Client: What surface does this nanobody cover on its target, an ACB domain-containing protein?

Target: MSLDNRFQKVADEIRRLKTKPDDEDLLEIYGLYKQATMGDINRDRSLLSIEDLKGRAKWEAWHLMKGIKQDEAKEQYIYKAQKLIEEIGLK

Starting binder: QVKLEESGGGLVQAGGSLRLSCAASERIPDNYAMAWFRQAPGAEREFVAVIRQIDGSTYYADSVKGRFTISRDNAKVTVYLQMNNLKREDTAVYFCAVGRAFSGRLSPRRVDYWGQGTQVTVSS

Modelled complex:
Amino acid sequence: MSLDNRFQKVADEIRRLKTKPDDEDLLEIYGLYKQATMGDINRDRSLLSIEDLKGRAKWEAWHLMKGIKQDEAKEQYIYKAQKLIEEIGLK
Amino acid sequence: QVKLEESGGGLVQAGGSLRLSCAASERIPDNYAMAWFRQAPGAEREFVAVIRQIDGSTYYADSVKGRFTISRDNAKVTVYLQMNNLKREDTAVYFCAVGRAFSGRLSPRRVDYWGQGTQVTVSS
Repeated sequence: MSLDNRFQKVADEIRRLKTKPDDEDLLEIYGLYKQATMGDINRDRSLLSIEDLKGRAKWEAWHLMKGIKQDEAKEQYIYKAQKLIEEIGLK
Repeated sequence: QVKLEESGGGLVQAGGSLRLSCAASERIPDNYAMAWFRQAPGAEREFVAVIRQIDGSTYYADSVKGRFTISRDNAKVTVYLQMNNLKREDTAVYFCAVGRAFSGRLSPRRVDYWGQGTQVTVSS
């Protein structure tokens, strides 16, 4: 199975976790997903409202991944997603 | 996949110093942090210090702040823990760890790779 197919498979499975992961797990998965699909963050933090705590957290999670090549981000995403699936289980 | 090997542990008198090293089997990507944890007999594993690969920023447990210094080499494969003014309560197995930290400390749950540990014993 190709890298892209493995990546998409776990991305679909993550939506079927039995329970919601904690916020840090969700931010980590989000950041890796954005880096894997879009590459380096292309949005300026200063354009976000200071009251938008969720948007700023998502921005920081994607920014942490800056410089990681997209294929490596896919591999890291797959690794983390599979660990969450093993720990939590799927519906 | 990543192997971590700690070294530098041993027996030291209270007030003394030790320097721990942890070598990774391969370069640690920039979106990771490297950290030290410790576990005393009969206790749970506790956070000691973390250094983020992307910017070298550090964070310390309150119990070691001012006495311990975490650092890394430029190749980002070795992390160090300089332990000064050691106390009897610092006696523990010290573990090297790698994971992603978005803020402050690295929690054990977020560790992807653990070392085998190195014993530090502080005698009075």

Consultant: A mostly helical face, with an acidic cluster at D22, E24, D25 and E28, a hydrophobic patch at L64, M65 and I68, and polar Q76. The binder meets the acids with CDR3 residues R100, R109 and R110, and the patch with N31, R100 and F102. Numbering is sequential along each chain, not an antibody scheme. All structures and binding effects here are computed, not measured.

Client: Rank R52Q plus F102I against the starting design, our incumbent: which binds more strongly?

Consultant: The mutant is predicted stronger and becomes the incumbent. In CDR3, F102 lies against target E28, A61, L64 and M65, whereas the smaller I102 sits against L27 and E28. In CDR2, R52 has no lasting contact and Q52 only grazes target L64. Isoleucine may fit better, but neither replacement can be credited alone.

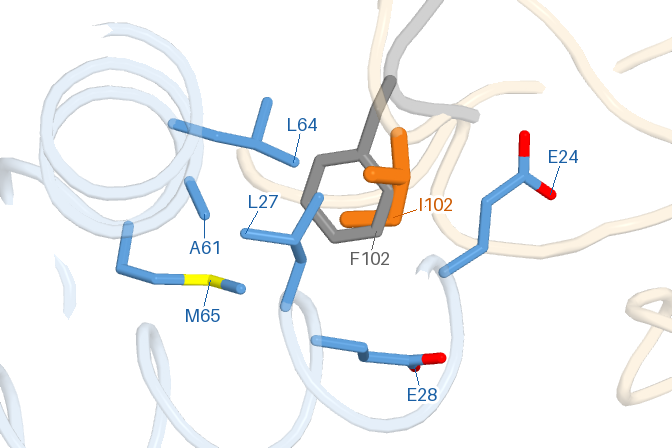
F102I near target E24, L27, E28, A61, L64 and M65, with the old side chain gray, the new one orange and target residues blue. Dashes in these pictures mark polar contacts in a single prediction; the discussion ignores those that don't recur across predictions.

Client: R110Y: keep or toss?

Consultant: Toss; predicted binding worsens. Binder R110 forms salt bridges with target E24, D25 and E28, while tyrosine only rests against E24. Binder S103 gains a hydrogen bond to E24, but a neutral ring seems a poor exchange among these acids.

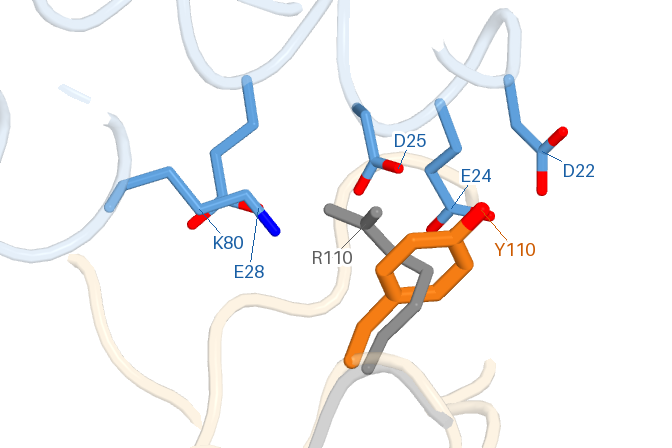
R110Y near target D22, E24, D25, E28 and K80.

Client: Tell me if I102P compromises binding.

Consultant: Yes, in the prediction it does. Proline retains target L27 and E28 and adds A61, so the contacts don't explain the loss. Its ring might constrain the CDR3 backbone unfavorably.

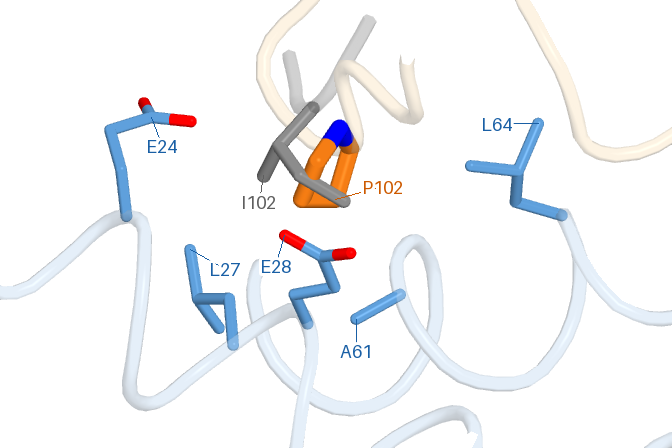
I102P beside target L27, E28 and A61.

Client: Sort R110N plus Y113I: stronger, weaker or no change?

Consultant: No predicted change, so the incumbent stays. N110 trades the arginine's salt bridges for a hydrogen bond to target D25, and I113, also in CDR3, loses a faint contact with target Y79. Unless Y113I compensates, lost charge alone cannot explain R110Y; a small polar side chain may suit the site better than a ring.

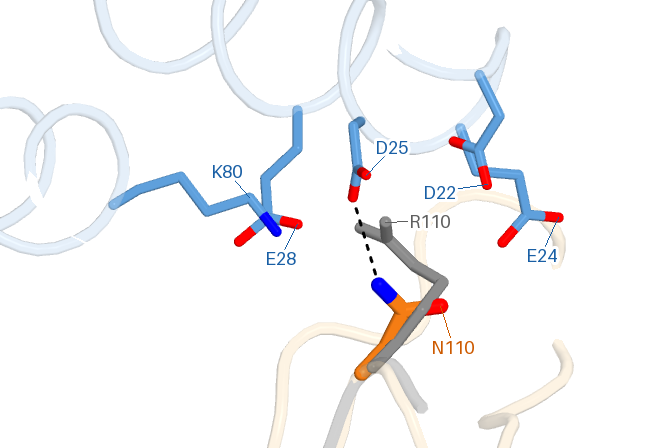
R110N near target E24, D25 and E28.

Client: Would P29S bind better or worse than the incumbent?

Consultant: Better, by prediction, and it is carried forward. In CDR1, P29 only brushes target I68, E72 and Q76. Serine brings a hydroxyl and hydrogen-bonds to E72, plausibly making better use of this polar spot.

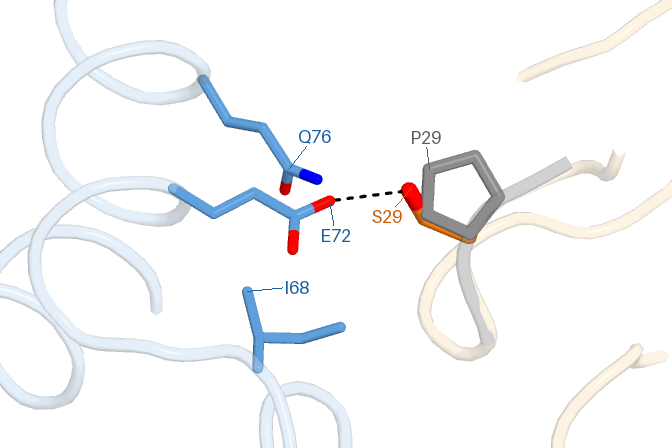
P29S beside target I68, E72 and Q76.

Client: Is R100Y plus I102Y likely to hurt the interaction?

Consultant: Yes, the predicted loss is large. Y100 keeps a hydrogen bond to target Q76 but gives up the salt bridge to E28. Y102 leaves target E24 and adds A61 and L64. CDR1 contacts also rearrange: S29 and N31 lose their hydrogen bonds to target E72 and Q76, and N31 bonds to the target backbone instead. Lost charge and added bulk may both contribute.

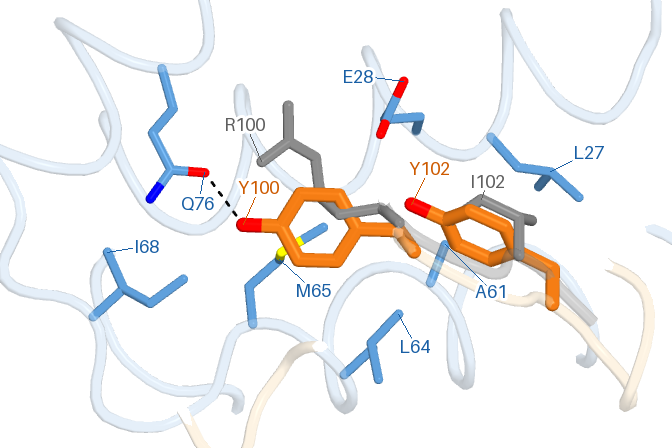
R100Y and I102Y near target L27, E28, L64, M65 and Q76.

Client: How does I102F plus R109S rank against the incumbent?

Consultant: The incumbent is predicted to bind more strongly. F102 regains target A61, L64 and M65, but S109 has no stable partner where arginine bridges target D22 and D25. The binder also shifts, and its S29 loses target E72. The extra hydrophobic contact apparently fails to cover the polar losses, though the replacements aren't separated here.

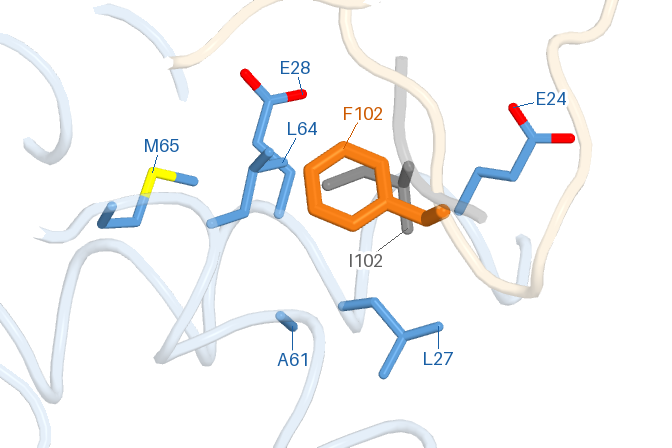
I102F near target L27, E28, A61, L64 and M65.

Client: Keep or toss R100N plus Y113D?

Consultant: Toss; predicted binding is far worse. No reliable binding arrangement emerges, so there are no new contacts to interpret. Asparagine cannot reproduce R100's salt bridge to target E28, and aspartate adds negative charge against a largely acidic face. Either could matter.

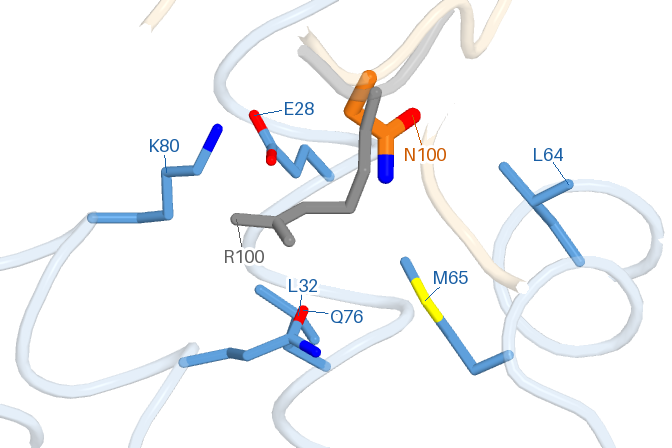
R100N with target E28, M65 and Q76.

Client: Does I102R compromise binding?

Consultant: No, modelled binding is about level, and the incumbent stays. Arginine exchanges isoleucine's contacts with target E24, L27 and E28 for a salt bridge to E60. One kind of interaction seems to offset the other.

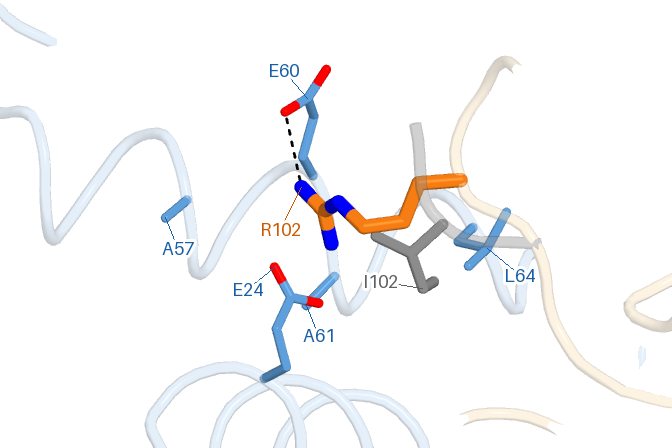
I102R near target E24, A57 and E60, with the old binder laid onto the new pose.

Client: Where does R109E fall: stronger, weaker or unchanged?

Consultant: Weaker, as computed. The salt bridges from position 109 to target D22 and D25 vanish, and glutamate finds no steady partner, probably because those acids repel it. Binder R110 picks up target D22 and E24 but releases E28.

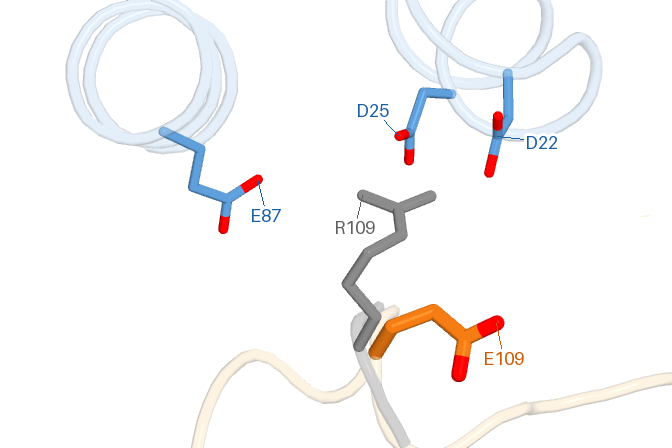
R109E near target D22, D25 and E87.

Client: With S29 now in the binder, would I102P bind better or worse?

Consultant: Worse again in the prediction. Proline touches target L27, E28 and A61 but not E24, and the backbone of binder V111 loses a hydrogen bond to target K83. That fits the idea that proline disturbs the loop.

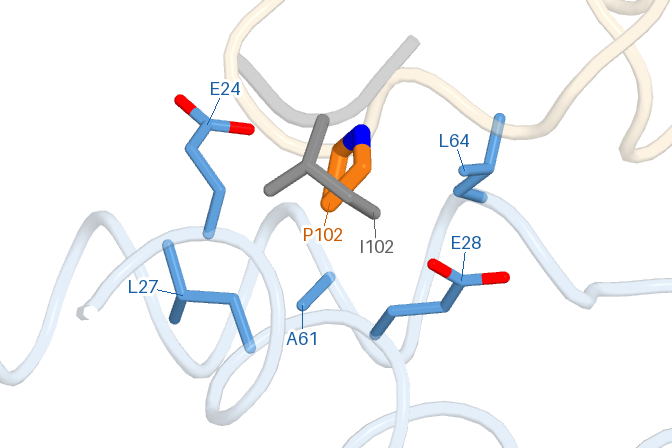
I102P near target E24, L27, E28 and A61.

Client: Is R109K likely to hurt?

Consultant: Yes, it is expected to weaken binding. Lysine stays positive but pairs with target E87 instead of D22 and D25. Binder I102 also loses target E24, and binder V111 its bond to target K83. Charge alone seems insufficient; arginine's longer reach and forked tip may be what engages both aspartates.

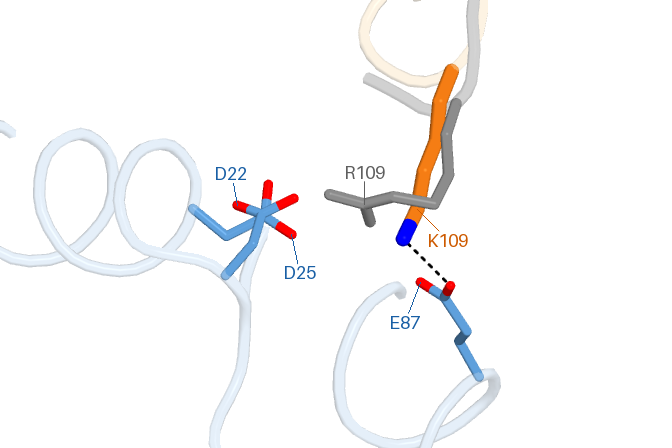
R109K beside target D22, D25 and E87.

Client: Which binds more strongly, S103L or the incumbent?

Consultant: The mutant, by prediction, and it becomes the incumbent. In CDR3, S103 has no consistent contact, whereas leucine nestles against target L27, A57 and E60. Binder I54 also gains contact with target L64. Burying more nonpolar surface is the likely benefit.

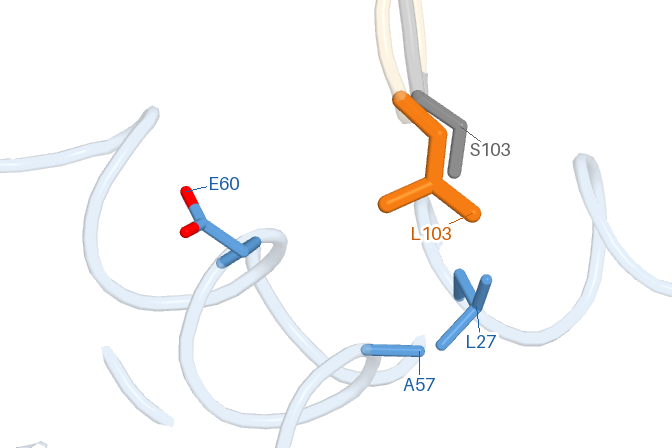
S103L beside target L27, A57 and E60.

Client: Y32R: keep or toss?

Consultant: Toss; computed binding drops sharply. In CDR1, Y32 merely skims target Q76 and arginine holds no contact, which hardly explains so large a loss. Binder S29 does lose its hydrogen bond to target E72, so the tyrosine may support the loop's shape.

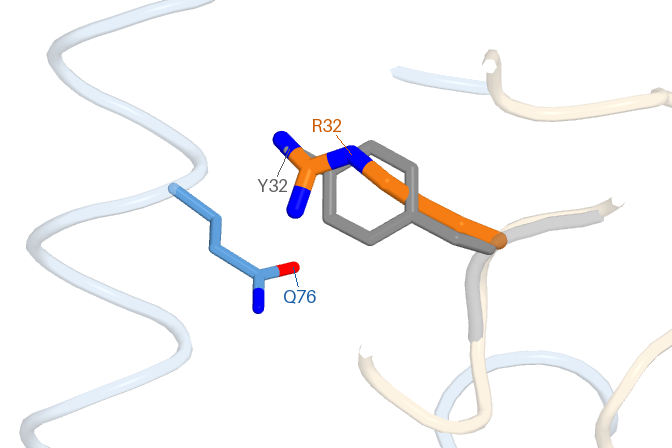
Y32R near target Q76.

Client: Tell me whether I102T compromises binding.

Consultant: Yes, severely, according to the prediction. Threonine keeps target L27 but loses E24 and E28. It branches like isoleucine yet is shorter and more polar, so it probably underfills the site without gaining a salt bridge as R102 does.

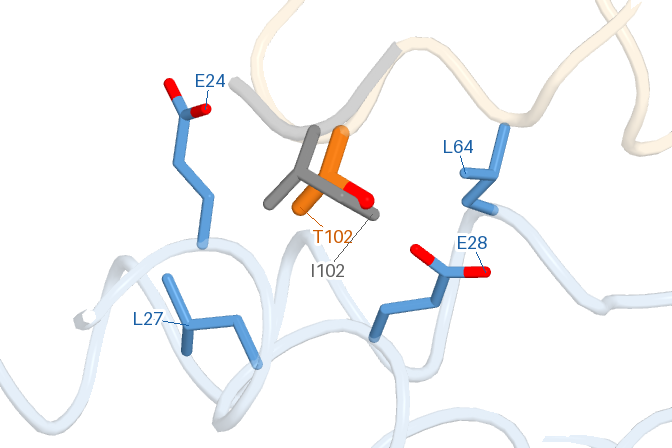
I102T near target E24, L27, E28 and L64.

Client: Sort I54L: stronger, weaker or no change?

Consultant: No change is predicted, so I54 stays. Both side chains lean on target L64 from CDR2, and their similar size and hydrophobicity seem to serve equally.

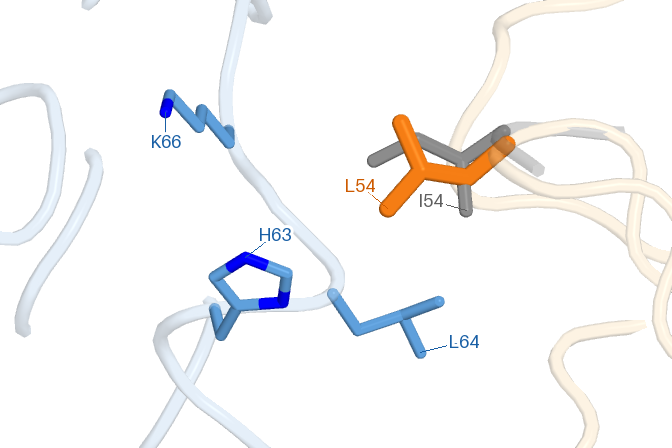
I54L beside target H63, L64 and K66.

Client: Which design is best overall?

Consultant: The one carrying P29S, R52Q, F102I and S103L. It is predicted to bind far better than the starting design, with moderate confidence in its modelled interface.

Final binder: QVKLEESGGGLVQAGGSLRLSCAASERISDNYAMAWFRQAPGAEREFVAVIQQIDGSTYYADSVKGRFTISRDNAKVTVYLQMNNLKREDTAVYFCAVGRAILGRLSPRRVDYWGQGTQVTVSS

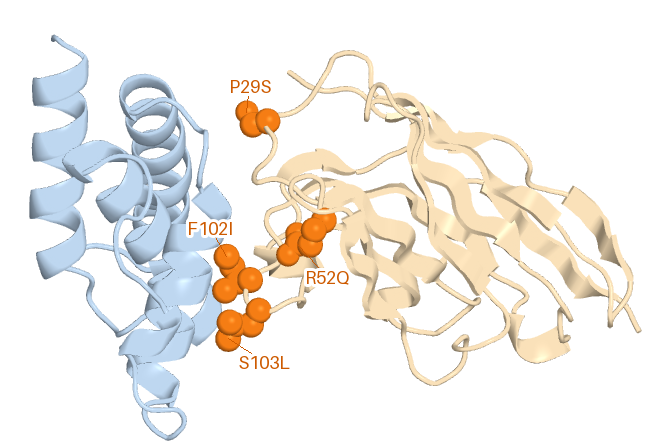
The final complex, with the target pale blue, the binder pale orange and side chains that differ from the start as orange spheres.

Client: What does this target want from a binder?

Consultant: The predictions favor arginines facing its acids: binder R109 at target D22, D25 and E87, and binder R100 at target E28, though R100 is only ever replaced alongside another residue. Binder R110 also pairs with these acids, but asparagine may be tolerated there.

They also favor aliphatic side chains around target L27, namely binder I102 and L103, with arginine a comparable option at 102 when 103 is serine. Isoleucine or leucine at binder 54 suits target L64. In CDR1, they favor small polar S29 and N31 for hydrogen bonds to target E72 and Q76, with binder Y32 retained.

On the binder, they argue against proline or threonine at 102, glutamate or even lysine at 109, tyrosine at 110 and arginine at 32, as well as the pairs that remove R100.